Designing a Minibinder Against Odorant Binding Protein 17

A helix covered in small hydrophobic side chains offers a binder few partners for hydrogen bonds, so recognition has to rest largely on shape. That was the problem posed by this site on odorant binding protein 17 from Polyphaga, where a mostly nonpolar helical stretch with charged ends lay beside a more polar patch. All structures and binding effects described here were predicted by computer, and none was measured in the laboratory.

Target sequence: MKFLVVAACVLLTVQALTDEQREKLKEHSTACAKSTGVDPEAIANAKKGTFSDDEKFKDYLFCVSKKIGFQNEAGEIQKDVVKQKATVALKDEKLVDEIIKKCAVVKDTPQNTAFEVAKCYYENNAKHSSLV

Starting binder sequence: SEEERRAIEGQLRLPAKLAIEEIRELKREGERKEAREFYEFVRSQFLMVAGMVDEDLRKIIDRLIEKLKREVSQ

A model of the two together, with the target as the first chain:
């Protein structure tokens, strides 16, 4: 019976990590929406898979990306952090590795990098969960 | 947050303590193969969480796994 107790404690820990990450993302989203002036509709549409080509929306994504540690100020992708947080969200390390390999590609600007990585992540996971 | 980190740390220390107790009981019963198999199970569970946490929490998990390894190896 003690291995069942250990497994249960681990599952509760995984749930707590998932809840913490979700709460922090909400805080960062709110702060970044305020600082960039992005239309809240653009954020809502991105959660449904419609990624606006609006510059304020790209600025918003880069802002969130920096706060969660996905990109540094220079726009470089922090793959260790992406893997850690995507594994919490997807609970499938093999899928996360495949998504990083396909999607973690630097583009011409930090804003375009944030946009294309977020879109690629959405398109390449079966749950269509937002990474940012 | 530091509060969340402390909570997660506590959530790991309790099952580690219980796992050590189980390993000791299995050894007292002469079930050393079963104690080793239980250790491997617990280690696998802790490593799953280690993939989801920062370096500071990962060091704590590694320390807990090392305590379990020492217990099963005695």
């Amino acid at each position: 019976m003690k291995f069942l107790v250990v497994a249960a404690c681990v599952l509760l820990t995984v749930q707590a990590l998932t809840d913490e990450q979700r709460e922090k993302l909400k805080e960062h989203s709110t702060a970044c929406a305020k600082s960039t002036g992005v239309d809240p509709e653009a954020i809502a549409n991105a959660k449904k898979g419609t990624f606006s080509d609006d510059e304020k929306f790209k600025d918003y994504l880069f802002c969130v990306s920096k706060k969660i540690g996905f990109q540094n100020e220079a726009g470089e992708i922090q793959k260790d952090v992406v893997k850690q947080k995507a594994t919490v969200a997807l609970k499938d390390e093999k899928l996360v590795d495949e998504i990083i390999k396909k999607c973690a590609v630097v583009k011409d600007t930090p804003q375009n990098t944030a946009f294309e990585v977020a879109k690629c992540y959405y398109e390449n996971n079966a749950k269509h969960s937002s990474l940012v | 947050s530091e509060e969340e980190r402390r909570a997660i740390e506590g959530q790991l220390r309790l099952p580690a303590k219980l796992a050590i107790e189980e390993i000791r009981e299995l050894k007292r019963e002469g079930e050393r193969k079963e104690a080793r198999e239980f250790y491997e199970f617990v280690r696998s569970q802790f490593l799953m969480v280690a993939g989801m946490v920062d370096e500071d929490l990962r060091k704590i998990i590694d320390r807990l796994i090392e305590k379990l390894k020492r217990e099963v190896s005695q």

The 74-residue binder laid its first two helices along the target's N-terminal stretch, from Lys2 to Glu20. The end of helix 2 and the following loop also reached the target's Gln84, Thr87 and Val88. Each design was made by replacing binder residues in the best design so far and was then compared with it.

1. The first replacement was E21D, at a glutamate in helix 1 that had no steady contact with the target. The prediction was essentially unchanged, and the starting design was kept. Aspartate made no steady contact either, so shortening the side chain while preserving its charge probably mattered little.

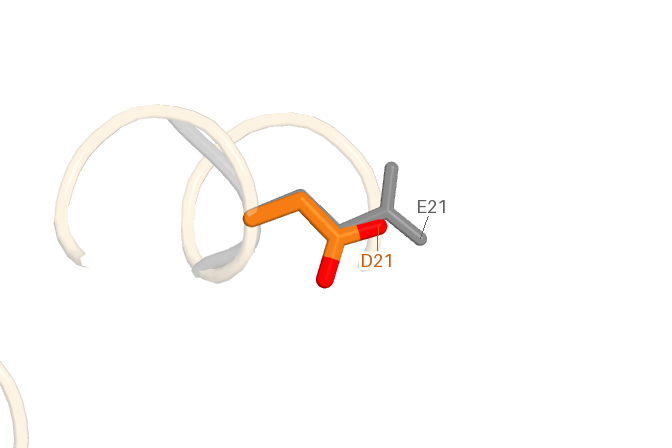
E21D, with the old binder laid onto the new pose, the old side chain gray and the new one orange; target residues, blue in these close-ups, are too distant to be drawn. Each close-up shows one of several predicted models, with close polar atoms joined by dashes; the description keeps to bonds found in a majority of the models.

2. P15Q/V42G altered both contacting helices. Pro15 in helix 1 had rested against the target's Cys9, and Val42 in helix 2 against its Val6. The pair came out far behind in the prediction and was discarded. The binder could no longer be placed with confidence. Glutamine may have been too long or polar for this surface, and glycine may have left a gap or loosened its helix, but the effects could not be separated.

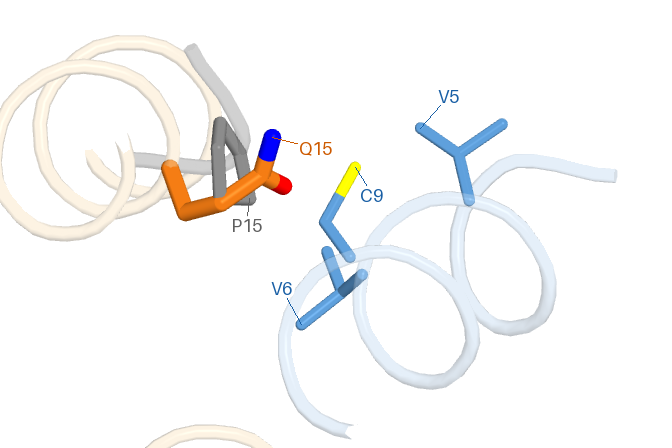
P15Q beside the target's Val5, Val6 and Cys9.

3. P15V changed only the proline that lay against the target's Cys9. It was predicted to diminish binding sharply and was dropped. Again no reliable pose emerged, although valine is nonpolar. One inference was that the position had little room, and that a side chain branching close to the backbone fitted poorly.

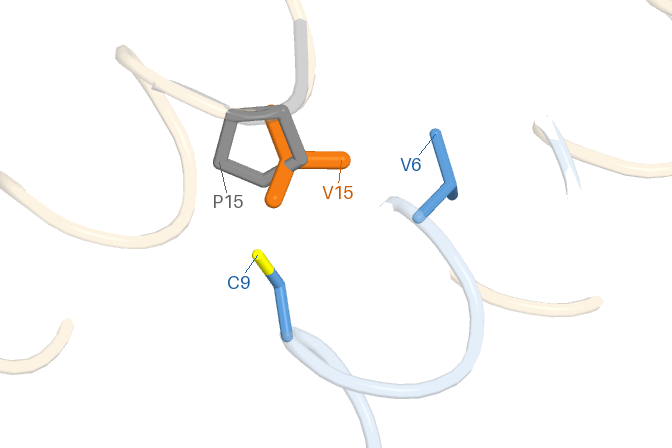
P15V laid onto the earlier design's pose, with the target's Val6 and Cys9.

4. E4L replaced a glutamate early in helix 1 that had pressed against the target's Glu20, bringing like charges together. The replacement was expected to enhance affinity and was carried forward. Leu4 lay against both Ala16 and Glu20 of the target, and the binder's Met52 gained contact with the target's Lys91. Leucine probably relieved the repulsion while covering nonpolar surface, including the carbon stem of the target's glutamate.

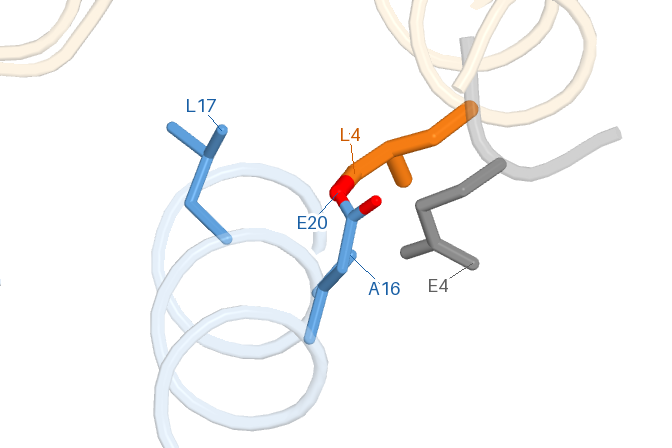
E4L among the target's Ala16, Leu17 and Glu20.

5. F38Y/V53A changed Phe38 in helix 2, which had covered the target's Lys2 and Phe3, and Val53 in the following loop, which had touched its Leu17. The calculation showed no real preference, so design 4 remained the best design so far. Tyr38 kept the old contacts and added a hydrogen bond to the backbone of Lys2, while Ala53 left Leu17 and only grazed the target's Gln84. The binder's Met52 also lost the target's Leu17 and Lys91. Gains and losses may have cancelled.

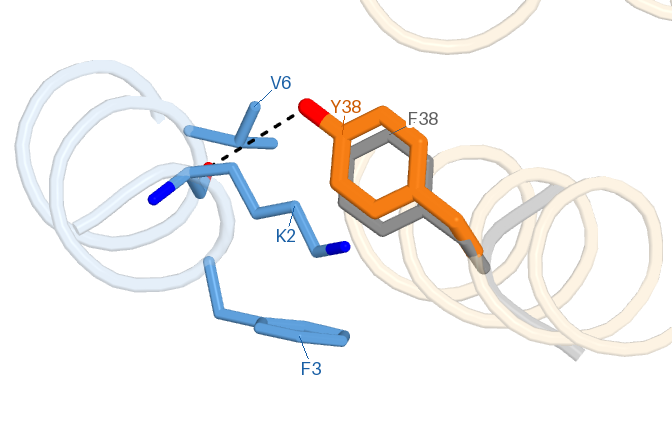
F38Y with the target's Lys2, Phe3 and Val6.

6. I8V trimmed a helix 1 isoleucine seated against the target's Thr13 and Leu17. Predicted affinity stayed about level, and isoleucine was retained. Valine reached the same residues, suggesting that the extra carbon of isoleucine contributed little.

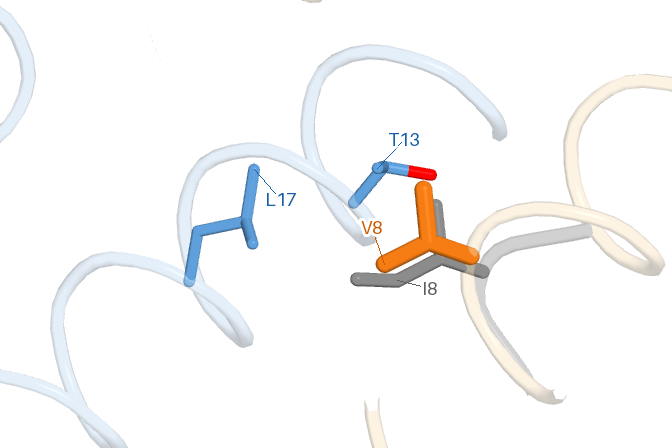
I8V against the target's Thr13 and Leu17.

7. Q45Y/D54H replaced Gln45 in helix 2, which had lain on the target's Val10, and Asp54 in the loop, which had brushed its Gln84. The calculation strongly disfavored the pair, and it was set aside. No dependable model of the complex was obtained. A rigid tyrosine ring in the middle of the interface might have held the helices apart, though histidine could also have been responsible.

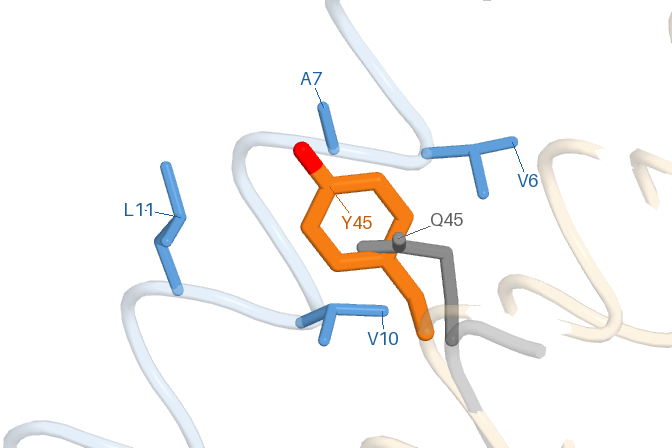
Q45Y near the target's Val6, Ala7, Val10 and Leu11.

8. Q11L/P15A changed successive turns of helix 1. Gln11 had only skimmed the target's Cys9, Leu12 and Thr13, whereas Pro15 had sat against its Val6 and Cys9. This design came out ahead in the prediction, and both replacements were kept. The new residues made much the same contacts as the old, but the binder's Leu18 now met the target's Lys2 and Val5, while its Phe38 and Phe41 lost Lys2 and Val6, respectively. Leucine may have suited the nonpolar surroundings, and alanine may have regularized the helix while fitting where glutamine and valine apparently had not. Neither could be credited alone.

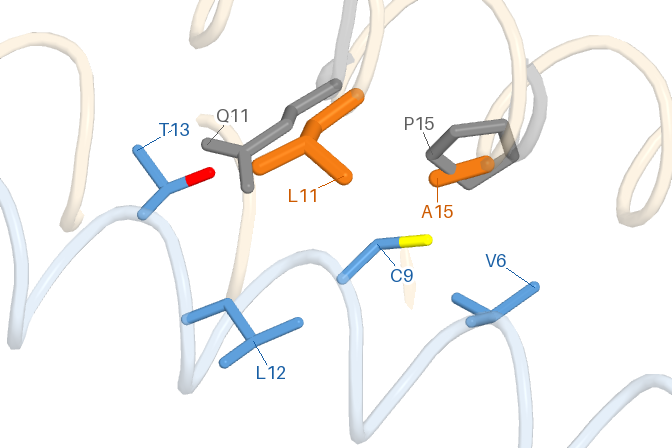
Q11L/P15A facing the target's Val6, Cys9, Leu12 and Thr13.

9. F41M exchanged a helix 2 ring, which had rested on the target's Phe3, for a flexible nonpolar chain. The replacement was expected neither to help nor to hurt, and design 8 stood. Methionine also lay on Phe3, so this contact did not appear to require an aromatic partner.

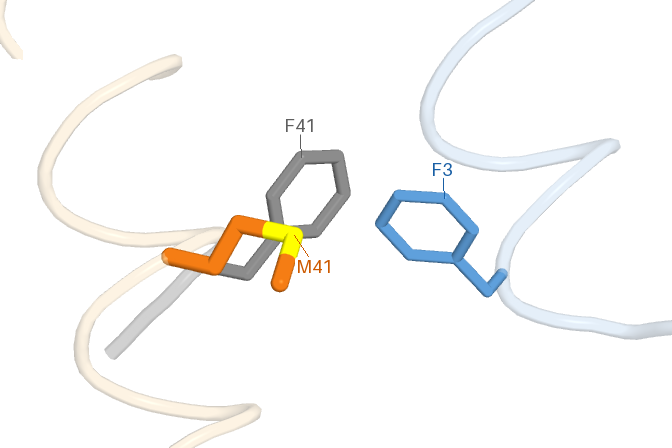
F41M next to the target's Phe3.

10. G51P replaced a glycine near the end of helix 2 that had made only glancing contact with the target's Gln84 and Thr87. It was predicted to boost binding greatly, and this became the best design so far. The proline ring settled against the target's Thr87 and Glu93. Farther away, the binder's Phe38 regained the target's Lys2 and its Phe41 regained Val6, although its Val49 left Thr13. Proline usually disrupts the middle of a helix, but near the end it may have fixed a useful backbone shape while filling space that glycine left empty.

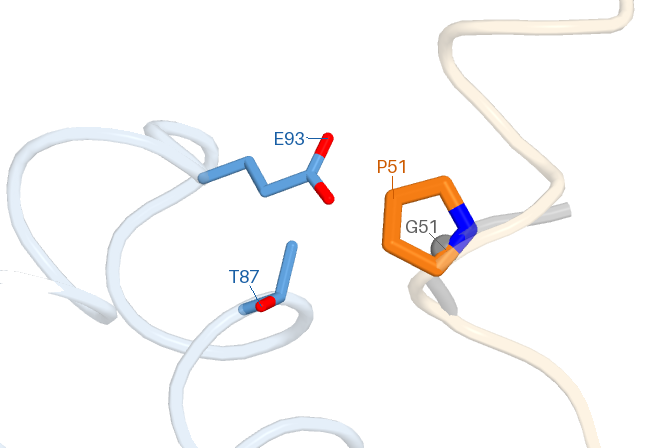
G51P with the target's Thr87 and Glu93.

11. D54N removed the charge from the loop aspartate at the fringe of the target's Gln84. The predicted outcome hardly moved, and aspartate stayed. Asparagine touched Gln84 just as lightly, suggesting that the charge was unimportant there.

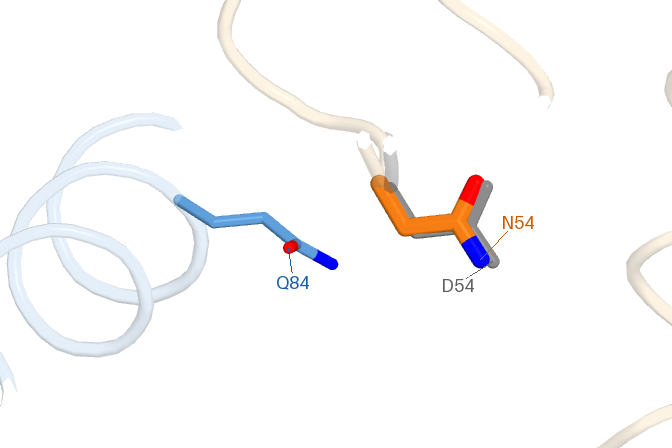
D54N near the target's Gln84.

12. F41Y/P51T introduced hydroxyl groups at two places in helix 2. Phe41 had contacted the target's Phe3 and Val6, and Pro51 its Thr87 and Glu93. The combination was expected to reduce affinity and was not adopted. Tyr41 kept only Phe3, and Thr51 only Glu93. Helix 1 picked up other contacts, but the salt bridge from the binder's Glu22 to the target's Lys2 disappeared. Poorer packing at either replaced position could have contributed.

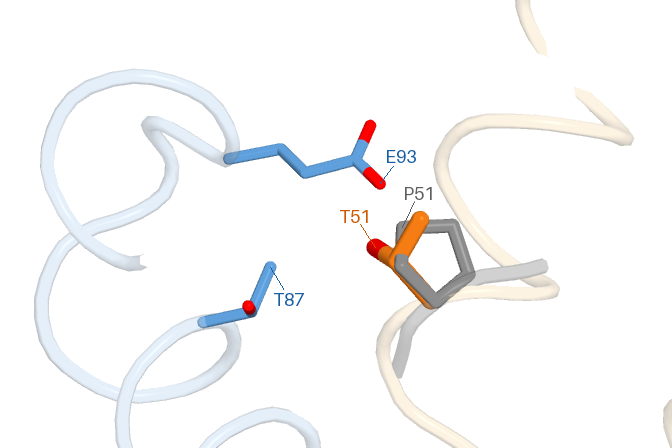
P51T, made together with F41Y, beside the target's Thr87 and Glu93.

13. P51T was next made alone, replacing the ring that lay against the target's Thr87 and Glu93. It came out far behind design 10 in the prediction, so proline was retained. Threonine again missed Thr87, and the contacts of the binder's Phe38 with the target's Lys2 and of Phe41 with Val6 were lost. Proline therefore seemed to influence the seating of the whole helix. The contacts did not explain why the setback was milder with Tyr41 present.

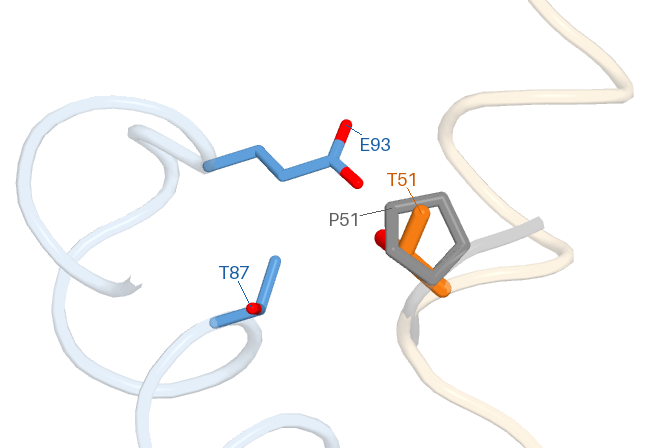
P51T alone, with the target's Thr87 and Glu93.

14. L11Q/E22Y restored glutamine where the binder's Leu11 now leaned on the target's Cys9, and replaced Glu22, later in helix 1, which had formed a salt bridge with its Lys2. The calculation disfavored this design, and it was dropped. Gln11 merely brushed the target's Cys9, Leu12 and Thr13, while Tyr22 lay against Lys2 without offering a countercharge. The lost packing, the lost salt bridge or both may have been responsible.

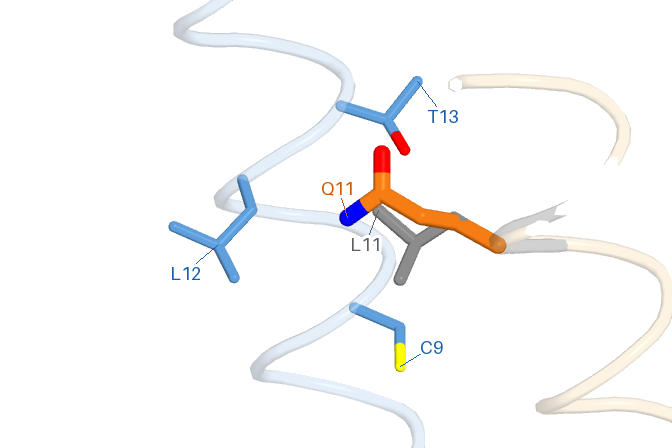
L11Q opposite the target's Cys9, Leu12 and Thr13.

15. E66R reversed the charge of a helix 3 residue with no lasting target contact. Binding was predicted to remain about the same, and the replacement was not kept. Arginine found no steady partner either, presumably because the position was remote from the interface.

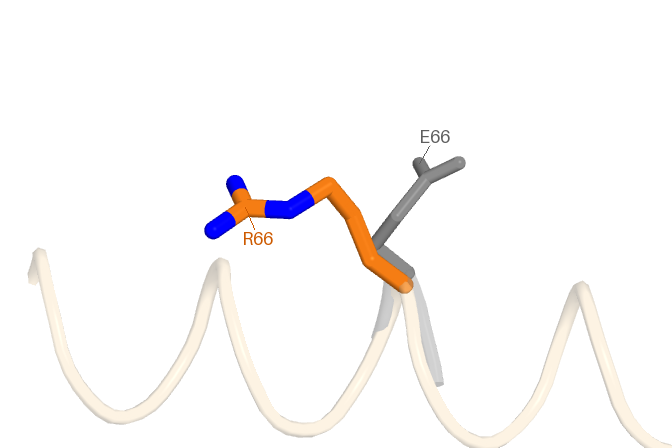
E66R, with no target residue near enough to be drawn.

16. I8V was tested again, now in design 10, where Ile8 still touched the target's Thr13 and Leu17. The two designs were roughly tied in the prediction, and isoleucine remained. Valine preserved those contacts, and the binder's Leu11 gained the target's Leu12. As in design 6, either branched side chain seemed adequate.

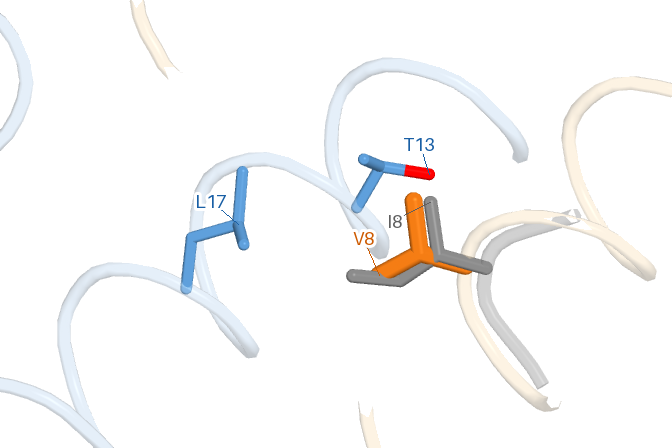
I8V in design 10, with the target's Thr13 and Leu17.

17. D62A removed a carboxylate in helix 3 that had no regular contact with the target. No appreciable effect on affinity was expected, so design 10 was kept. Alanine likewise stayed clear of the target, consistent with this helix serving mainly as scaffold.

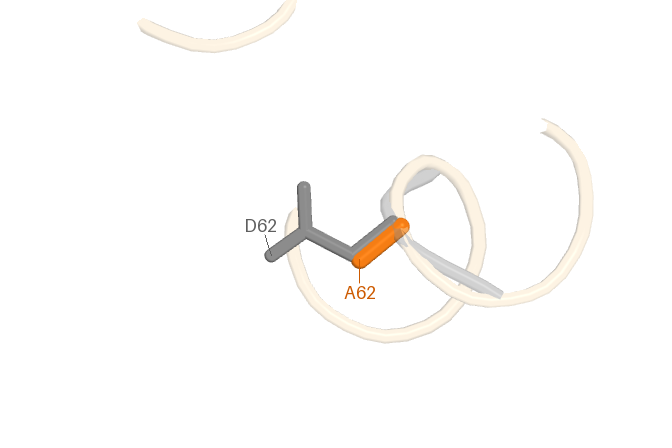
D62A, too far from the target for any of its residues to be drawn.

18. L4I/F41L changed Leu4, which had touched the target's Ala16 and Glu20, and Phe41, which had touched its Phe3 and Val6. The calculation rated the pair about even with the best design so far, and it was not carried forward. Ile4 retained only Glu20 and Leu41 only Phe3, and the binder's Ser1 lost a hydrogen bond to Glu20. New packing may have compensated, since the binder's Leu11, Leu14 and Val42 reached the target's Leu12, Cys9 and Phe3, respectively.

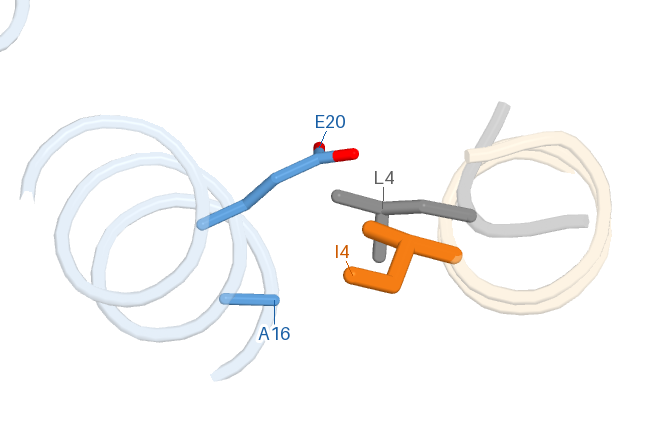
L4I beside the target's Ala16 and Glu20.

19. Q45F/P51E replaced Gln45, which had rested on the target's Val10, and Pro51, which had met its Thr87 and Glu93. The pair was expected to hurt binding severely and was discarded. Phe45 still lay on Val10. Glu51 kept the proline's contacts and formed a salt bridge with the target's Lys83, but it also brought negative charge close to Glu93. At the target's Lys2, the binder's Glu25 took over the salt bridge from Glu22. Repulsion, loss of proline's rigidity or bulk at position 45 could each have outweighed the new ion pairs.

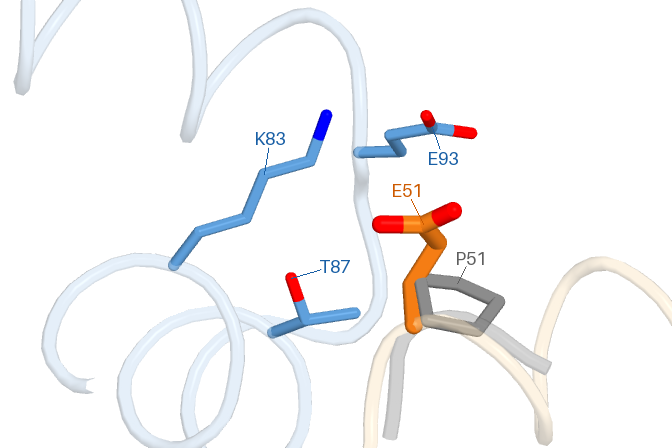
P51E, made together with Q45F, among the target's Lys83, Thr87 and Glu93.

Design 10 was the best overall. It carried E4L/Q11L/P15A/G51P, had a confidently modelled interface and came out far ahead of the starting design in the prediction.

Final binder sequence: SEELRRAIEGLLRLAAKLAIEEIRELKREGERKEAREFYEFVRSQFLMVAPMVDEDLRKIIDRLIEKLKREVSQ

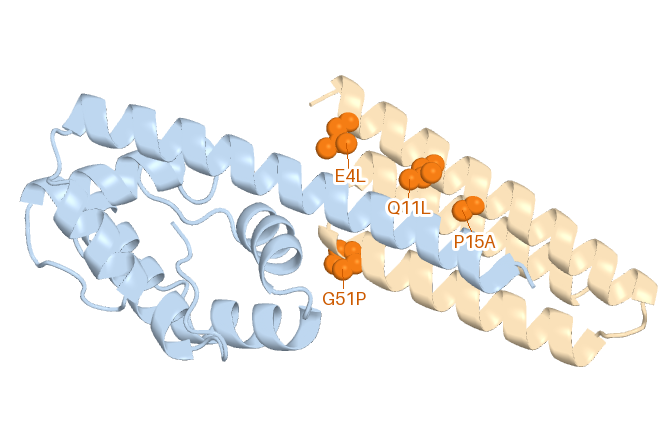
The final complex, with the target pale blue, the binder pale orange and the side chains that differ from the start shown as orange spheres.

The predictions favored a mostly nonpolar face along the target's N-terminal helix. In the binder's helix 1, this meant an uncharged hydrophobic residue at position 4 beside the target's Ala16 and Glu20, and isoleucine or valine at 8 against Thr13 and Leu17. Leucine at 11 and a small alanine at 15 were favored as a pair over the target's Cys9. Polar contacts lay at the ends, where the binder's Ser1 hydrogen-bonded to Glu20 and its Glu22 paired with Lys2.

In helix 2, the binder's Phe38, Phe41, Val42, Gln45 and Phe46 covered the target's Lys2, Phe3, Val6 and Val10, with some latitude among nonpolar side chains at 41. The clearest computed preference was for proline at 51, against the target's Thr87 and Glu93. Beside it, the binder's Met52 bridged the target's Val14 and the patch formed by Thr87, Val88 and Lys91.

The calculations argued against glutamate at binder position 4, valine at 15, and glycine or threonine at 51. Glutamine at 15, tyrosine at 22, glycine at 42, aromatic rings at 45, glutamate at 51 and histidine at 54 appeared only in disfavored pairs, so each remained suspect without being individually implicated. Replacements away from the interface brought no predicted gain.